# Side-chain replacements in a minibinder against toxin Y4kP

The target is the bacterial toxin Y4kP: MQIEWTRKALINFEHAIQFIAENNPTVAKRVAQKIWDSVRLLGNHPGIGRPDRVQGTRELIISGLPFIVPYTVEDGTIFILRVLHTSRKWPEIL

The starting binder: NSARIIVDLKTRRAIPNPNVRQAPARGNFHFFRVHIRNSKGEDVEVYVLAFKAKGEFYAVPLGKYADDFEAIPEQKGNLLYITLRER

Structure prediction before any mutation:
Amino acid sequence: MQIEWTRKALINFEHAIQFIAENNPTVAKRVAQKIWDSVRLLGNHPGIGRPDRVQGTRELIISGLPFIVPYTVEDGTIFILRVLHTSRKWPEIL
Amino acid sequence: NSARIIVDLKTRRAIPNPNVRQAPARGNFHFFRVHIRNSKGEDVEVYVLAFKAKGEFYAVPLGKYADDFEAIPEQKGNLLYITLRER
């Protein structure tokens, strides 16, 4: 199944990686790979994320990291909506 | 079994290359999709994220084939060279 990163999700991803890189660039590289790979594997199993409080969305838990990835599946495409740190409040608009 | 991305850091645009597509750059972040032929003769896509932290550039290959490649950044003046090389 095709995966499309929204602009907001890419911004979230970049901000997360920049935050980590300010103290540990090597860890930032590994975190970037982990998030990207987890999302890529979602293409094989689009139903693996848990249903979210926002109707019609699911969220992927990134194993071993404090990140979740809200997404939707529409017309055979997975849309990655955000990349959120688990302690952050849910945005009103995805 | 390698490719080279060259970025003009003043414009934040990569020098045109038919095998490289660039997402719009934001701040110190640069994101590319690179078509490259691996040692097995396959045409594959490798995504490359490059970013600056603590005054140095870092690059990391991403995607299905990422483990088969290394991304090596080198800044020379206002140019950033990123070599994507098969391991």
């Amino acid at each position: 199944m095709q995966i499309e990163w929204t602009r907001k999700a890419l911004i979230n991803f970049e901000h997360a990686i920049q935050f980590i890189a300010e103290n540990n660039p090597t860890v930032a590289k590994r975190v970037a790979q982990k998030i990207w790979d987890s999302v890529r594997l979602l293409g094989n199993h689009p139903g693996i994320g848990r249903p979210d409080r926002v109707q019609g969305t699911r969220e992927l838990i990134i194993s071993g990291l404090p990140f979740i990835v809200p997404y939707t599946v529409e017309d055979g495409t997975i849309f990655i909506l955000r990349v959120l740190h688990t302690s952050r409040k849910w945005p009103e608009i995805l | 079994n390698s490719a080279r991305i060259i970025v003009d850091l003043k414009t934040r645009r990569a020098i045109p290359n038919p095998n490289v597509r660039q997402a719009p750059a934001r701040g110190n972040f640069h994101f590319f999709r690179v078509h490259i032929r691996n040692s097995k003769g396959e045409d594959v896509e490798v995504y490359v994220l490059a970013f600056k932290a603590k005054g140095e550039f870092y690059a990391v290959p991403l995607g299905k084939y990422a483990d088969d490649f290394e991304a090596i950044p080198e800044q020379k003046g206002n140019l950033l060279y990123i070599t994507l090389r098969e391991r």

All structures and binding changes here come from a model's prediction of each variant's interface, not from measurement.

## K64E

Problem: The binder's Lys64, in a loop, rests against target Arg40. Does K64E favour or disfavour binding?

Solution: It is predicted to do neither. Glu64 also rests against Arg40, so charge seems to matter little here. The starting design stays.

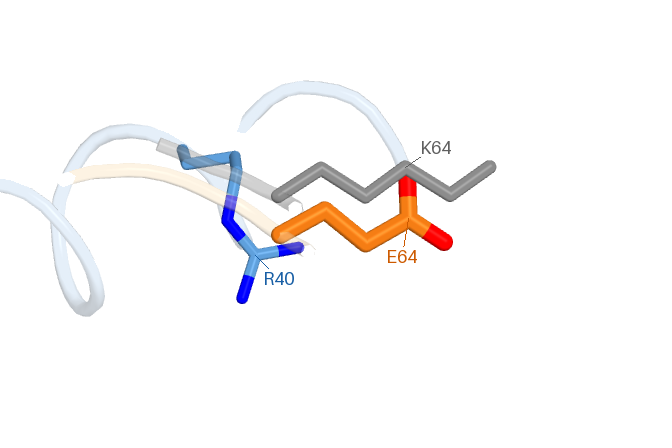
K64E beside target Arg40, with the old side chain gray, the new one orange and the target's residues blue. Here and below, any dashes link polar atoms that lie close in one sampled model; the text counts only contacts that most of the models share.

## K54L+L62K

Problem: The binder's loop residue Lys54 touches target Asn23 and hydrogen-bonds to its backbone, while Leu62, on strand 6, meets target Ala32, Gln33 and Trp36. Does K54L+L62K hold the target more firmly?

Solution: No, far less firmly in the prediction, which cannot place the binder with confidence. Putting a charge into a largely nonpolar contact may be responsible, as may losing the hydrogen bond.

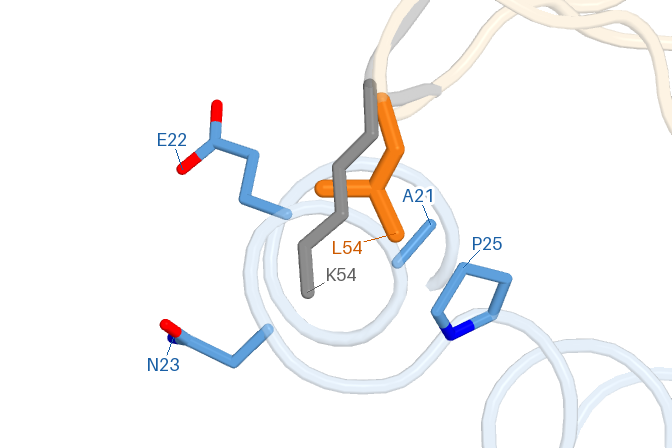
K54L laid onto the earlier design's pose, near target Ala21, Glu22, Asn23 and Pro25.

## F29K+V60D

Problem: The binder's Phe29, on strand 4, lies against target Glu14, Ile17 and Gln18, and Val60, on strand 6, against target Lys29 and Gln33. Before we order F29K+V60D, does it hurt binding?

Solution: Yes, predicted binding suffers badly, and no reliable arrangement emerges. Both new charges have potential partners nearby, but these apparently cannot make up for lost hydrophobic packing.

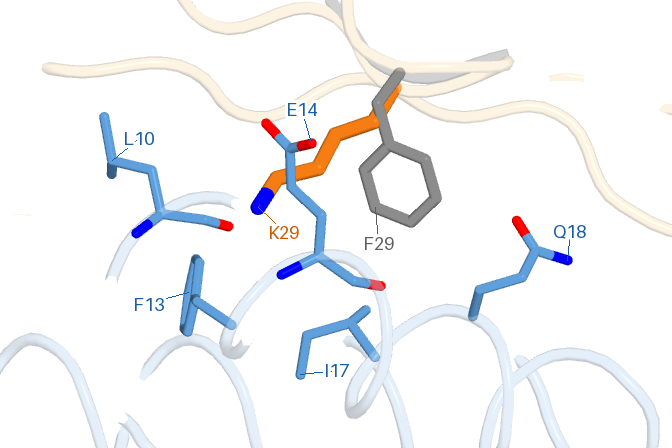
F29K laid onto the earlier design's pose, near target Phe13, Glu14, Ile17 and Gln18.

## F31M+Y47F

Problem: The binder's Phe31 and Tyr47, on strands 4 and 5, both touch target Trp36. Would F31M+Y47F help or hurt the interaction?

Solution: It is predicted to help. Both new residues keep the Trp36 contact, and the binder's Met31 and Phe29 now reach target Phe13. Flexible methionine may fit better between the target's rings, though this variant alone cannot separate the replacements. Both carry forward.

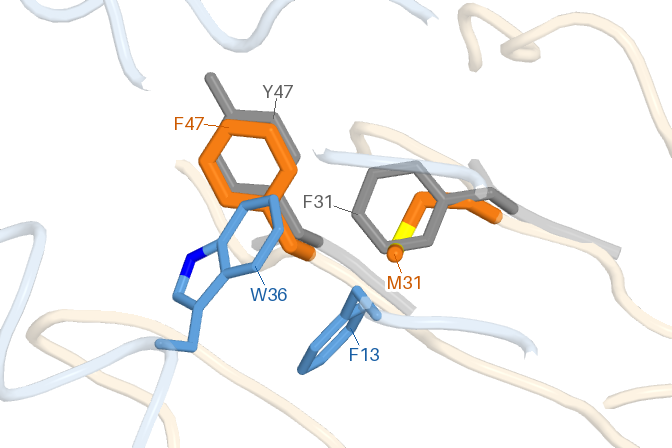
F31M+Y47F with target Phe13 and Trp36.

## R26K+L62E

Problem: The binder's Arg26, on strand 3, touches target Ile11 and forms a salt bridge with Glu14. Its Leu62 meets target Ala32, Gln33 and Trp36. Comment on whether R26K+L62E favours binding.

Solution: It strongly disfavours predicted binding, leaving the binder's placement uncertain. Glutamate probably suits leucine's nonpolar site poorly, and lysine may not reproduce arginine's reach.

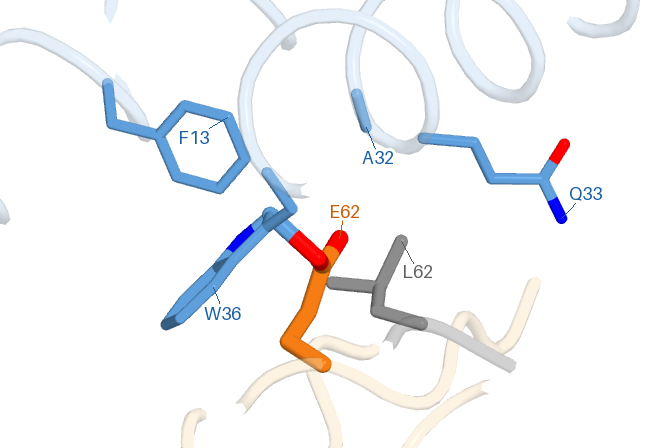
L62E with target Phe13, Ala32, Gln33 and Trp36.

## E42K+F47Y

Problem: On binder strand 5, Glu42 makes no lasting target contact and Phe47 touches target Trp36. Does E42K+F47Y bind more firmly than the best design so far?

Solution: No, about as firmly, by prediction. Lys42 stays out of contact, and Tyr47 offers Trp36 a similar ring, which probably explains the tie. Neither is kept.

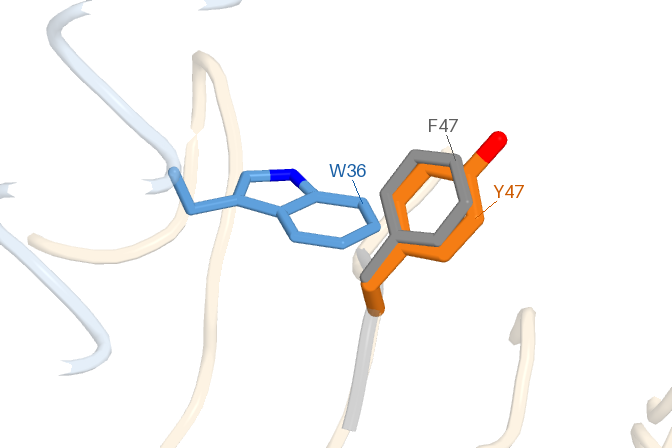
F47Y with target Trp36.

## R26L+V60L

Problem: The binder's Arg26 touches target Ile11 and pairs with Glu14, while its Val60 meets target Lys29 and Gln33. Before R26L+V60L goes on the order sheet, does it hurt?

Solution: Yes, modelled binding suffers. Leu26 touches target Arg7 and Ile11 and makes a backbone hydrogen bond to Glu14, but the salt bridge is gone. Leu60 retains only target Lys29, and the binder's Phe51 and Leu62 lose some packing. Either the missing charge or the bulkier residue at 60 could be the cause.

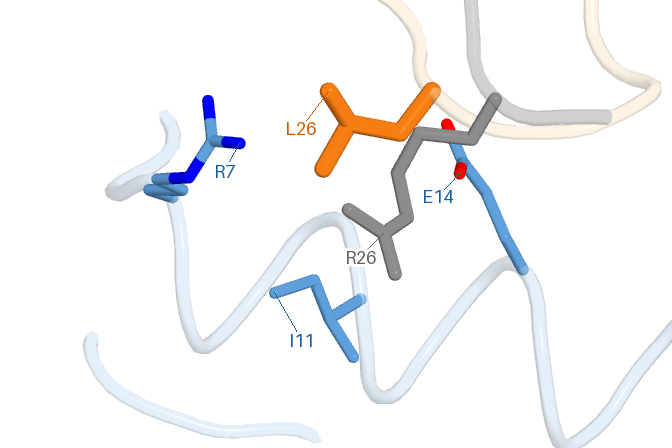
R26L with target Arg7, Ile11 and Glu14.

## F47Y

Problem: The binder's Phe47 leans on target Trp36. Would F47Y alone help or hurt?

Solution: Neither, really, in the prediction. Tyr47 makes the same contact, so the hydroxyl seems unimportant, which points to Met31 as the source of the gain from F31M+Y47F. Phe47 stays.

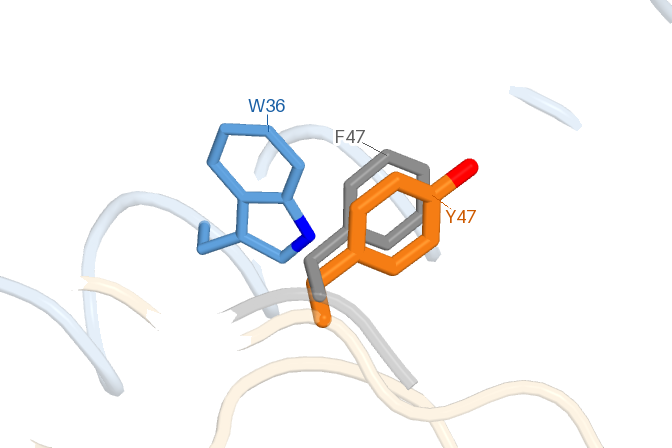
F47Y beside target Trp36.

## F51A

Problem: The binder's Phe51, on strand 5, contacts target Ile17, Ala21, Ala28 and Lys29. Does F51A favour or disfavour binding?

Solution: It greatly disfavours computed binding. The binder shifts and Ala51 touches only target Gln18. Although new contacts form elsewhere, binder Arg26 loses its salt bridge and Phe29 leaves target Phe13 and Ile17. The large ring probably anchors the whole arrangement by filling the space beside the target's small alanines.

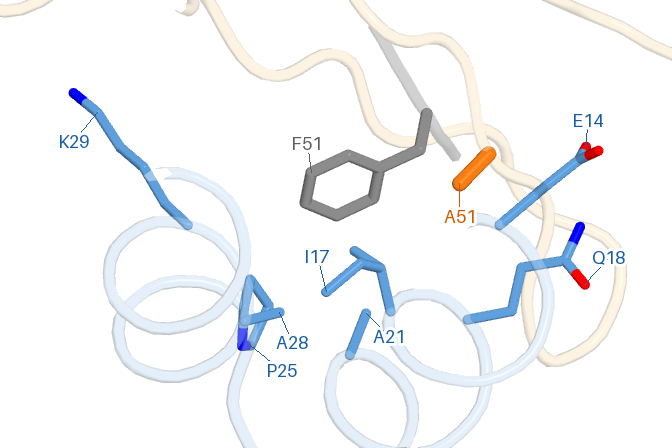
F51A with target Ile17, Gln18, Ala21, Ala28 and Lys29.

## L49W+P61S

Problem: The binder's Leu49, on strand 5, grazes target Phe13, Ile17 and Ala32. On strand 6, its Pro61 makes a backbone hydrogen bond to target Gln33. Does L49W+P61S leave the target more firmly bound?

Solution: No, less firmly, as modelled. Trp49 presses against target Phe13, Glu14, Ile17 and Ala32, and Ser61 keeps the hydrogen bond, but binder Phe29 loses target Ile17. Tryptophan may crowd its neighbour, or serine may loosen a backbone that proline holds rigid.

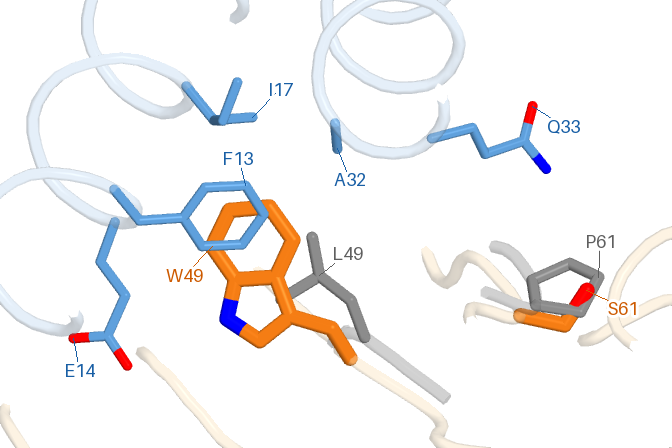
L49W+P61S with target Phe13, Glu14, Ile17, Ala32 and Gln33.

## F47L+Y58I

Problem: The binder's Phe47 touches target Trp36, and Tyr58, on strand 6, touches target Pro25. Before we order F47L+Y58I, does it hurt binding?

Solution: No, it is predicted to be essentially neutral. Both contacts persist and Ile58 adds target Lys29, with gains and losses elsewhere. Neither position seems to need an aromatic ring. The best design so far is unchanged.

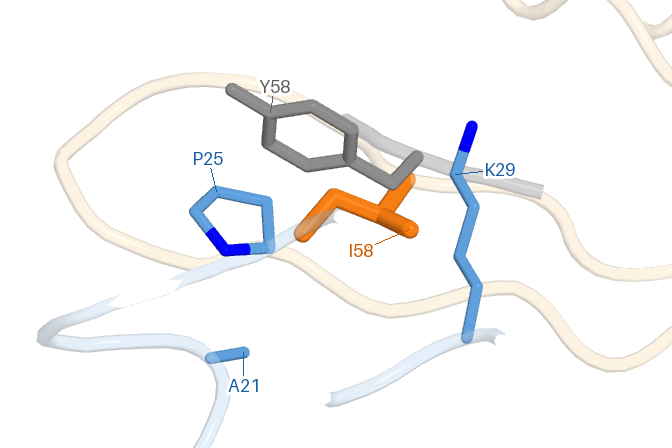
Y58I with target Ala21, Pro25 and Lys29.

## F51Q+A59D

Problem: The binder's Phe51 meets target Ile17, Ala21, Ala28 and Lys29, and Ala59, on strand 6, just brushes that lysine. Would F51Q+A59D help or hurt?

Solution: It hurts predicted binding severely, and no trustworthy complex results. Polar glutamine, like alanine, probably cannot stand in for the ring, though aspartate may add to the damage.

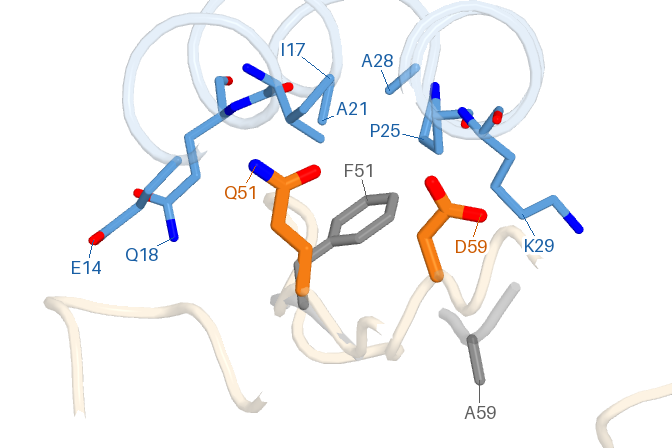
F51Q+A59D laid onto the earlier design's pose, near target Ile17, Ala21, Ala28 and Lys29.

## A23I+A25T

Problem: The binder's Ala23 and Ala25, on strand 3, have no consistent target contact. Comment on whether A23I+A25T favours binding.

Solution: It favours predicted binding, and both replacements carry forward. Ile23 only skims target Leu10 and Thr25 has no steady partner, so contacts do not explain the gain. These beta-branched residues may stabilise the strand.

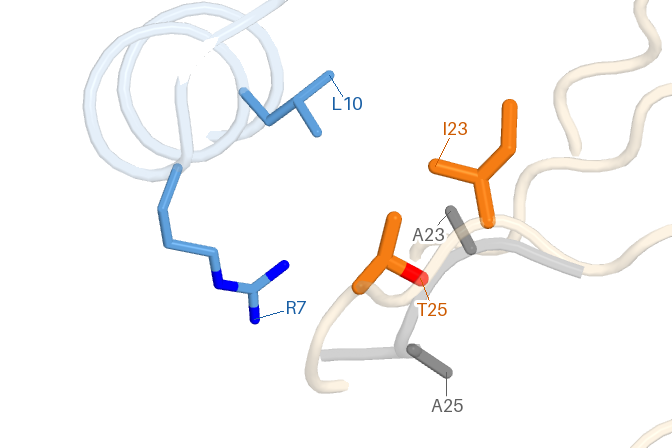
A23I+A25T with target Arg7 and Leu10.

## N28Y+L62Y

Problem: The binder's loop residue Asn28 grazes target Gln18, and its Leu62 sits against target Ala32, Gln33 and Trp36. Does N28Y+L62Y bind more firmly than the best design so far?

Solution: No, far less firmly by prediction, with no dependable placement. Tyrosine may be too bulky or polar for position 62. Every variant replacing Leu62 fares badly, though each carries a second replacement.

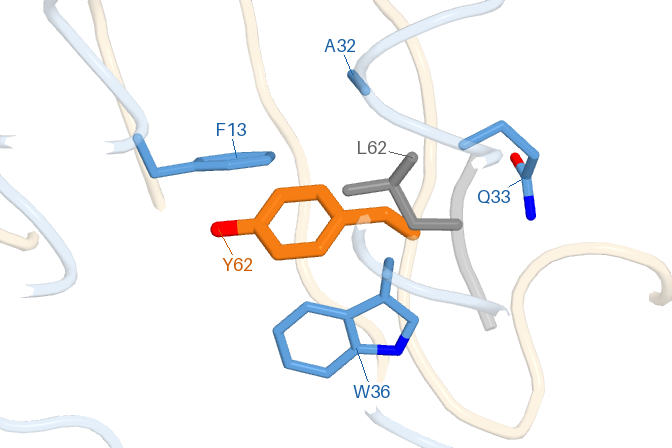
L62Y with target Phe13, Ala32, Gln33 and Trp36.

## F29V+Y58H

Problem: The binder's Phe29 touches target Phe13, Glu14, Ile17 and Gln18, and its Tyr58 touches target Pro25. Before F29V+Y58H goes on the order sheet, does it hurt?

Solution: Yes, binding is expected to suffer. Val29 keeps only target Glu14 and Gln18, His58 touches target Pro25 and Lys29, and binder Pro61 loses its hydrogen bond. Valine is probably too short to reach the hydrophobic residues, although histidine may share the blame.

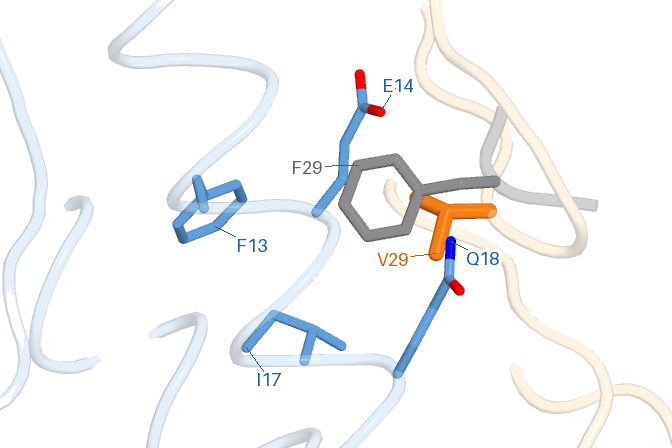
F29V with target Phe13, Glu14, Ile17 and Gln18.

## N28D+A53G

Problem: The binder's Asn28 brushes target Gln18, and Ala53, on strand 5, rests on target Ala21. Would N28D+A53G help or hurt?

Solution: Neither, really, as computed. Asp28 still brushes Gln18, Gly53 only skims target Ala21 and Pro25, and binder Met31 loses target Phe13. The two original side chains seem to contribute little. Neither replacement is kept.

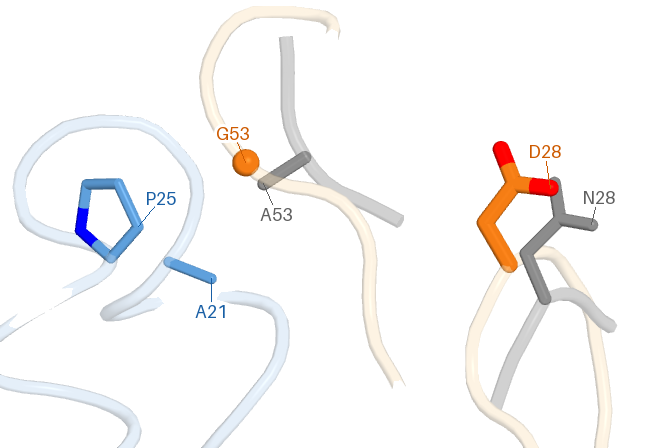
N28D+A53G with target Ala21 and Pro25.

## M31G+K52Y

Problem: The binder's Met31 contacts target Phe13 and Trp36, while Lys52, on strand 5, has no lasting target partner. Does M31G+K52Y favour or disfavour binding?

Solution: It disfavours modelled binding. Neither Gly31 nor Tyr52 holds a target contact. Removing methionine probably leaves a gap beside the target's two rings, and glycine may also weaken the strand, though an effect of Tyr52 cannot be excluded.

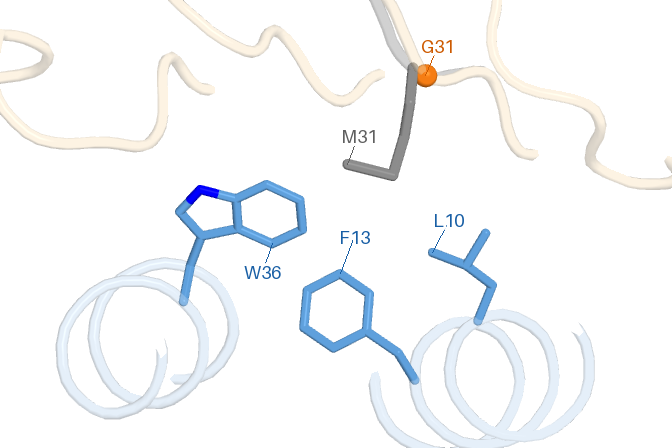
M31G with target Leu10, Phe13 and Trp36.

## P24F

Problem: The binder's Pro24, on strand 3, lightly touches target Leu10. Does P24F leave the target more firmly bound?

Solution: Yes, more firmly in the prediction, and it carries forward. Phe24 lies against target Arg7, Leu10, Ile11 and Glu14. Its ring probably covers nonpolar helix surface that proline hardly reaches.

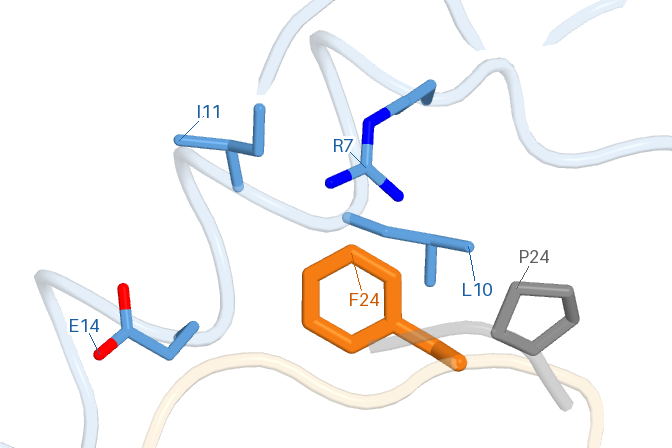
P24F with target Arg7, Leu10, Ile11 and Glu14.

## F24D

Problem: The binder's Phe24 now meets target Arg7, Leu10, Ile11 and Glu14. Before we order F24D, does it hurt binding?

Solution: Yes, predicted binding suffers. Asp24 gives up the ring's packing and sits near the similarly charged target Glu14, while binder Arg26 loses a hydrogen bond to target His15. Lost hydrophobic contact and repulsion probably both contribute. Phe24 stays.

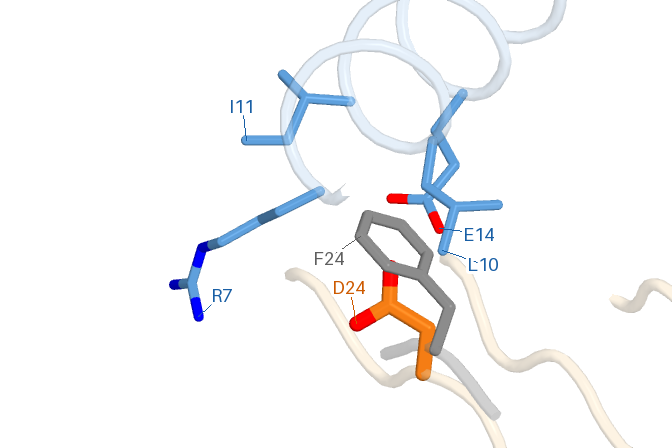
F24D with target Arg7, Leu10, Ile11 and Glu14.

## What this target wants from a binder

The best design overall carries A23I+P24F+A25T+F31M+Y47F and ranks far above the start in predicted binding, with a confidently modelled interface.

Its sequence: NSARIIVDLKTRRAIPNPNVRQIFTRGNFHMFRVHIRNSKGEDVEVFVLAFKAKGEFYAVPLGKYADDFEAIPEQKGNLLYITLRER

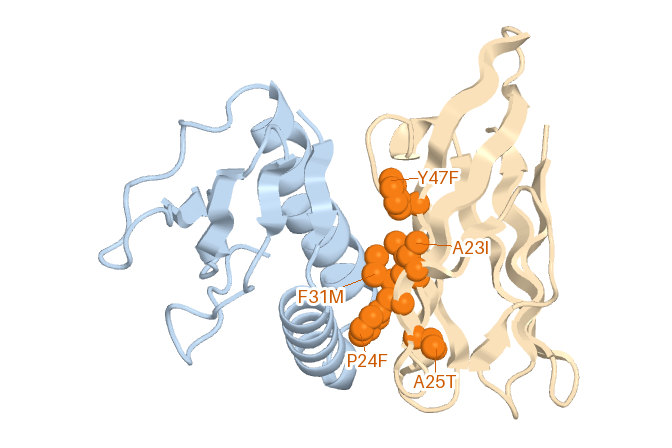
The whole final complex, with the target pale blue, the binder pale orange and side chains that differ from the start as orange spheres.

The predictions favour binder strands that lay hydrophobic side chains against the target's helices. Phenylalanine suits binder position 51, against target Ile17, Ala21 and Ala28, and position 24, against target Leu10 and Ile11. Single replacements support both. Paired replacements suggest keeping binder Phe29 over target Phe13 and Ile17, Met31 by target Phe13 and Trp36, Val60 by target Lys29 and Gln33, and Leu62 by target Ala32 and Trp36. They also support binder Arg26, with its salt bridge to target Glu14, and the beta-branched pair Ile23 and Thr25 on strand 3.

Other binder positions appear more tolerant. Position 47 accepts phenylalanine, tyrosine or leucine, 58 accepts isoleucine, and 64 accepts either charge.

The predictions argue against shrinking the binder's side chains at 29, 31 or 51, and against placing charges at 24, 29, 60 or 62, even with an opposite charge nearby. Variants with large rings at 49 or 62 also fare worse, so added bulk appears to pay where it covers open hydrophobic surface without disturbing its neighbours.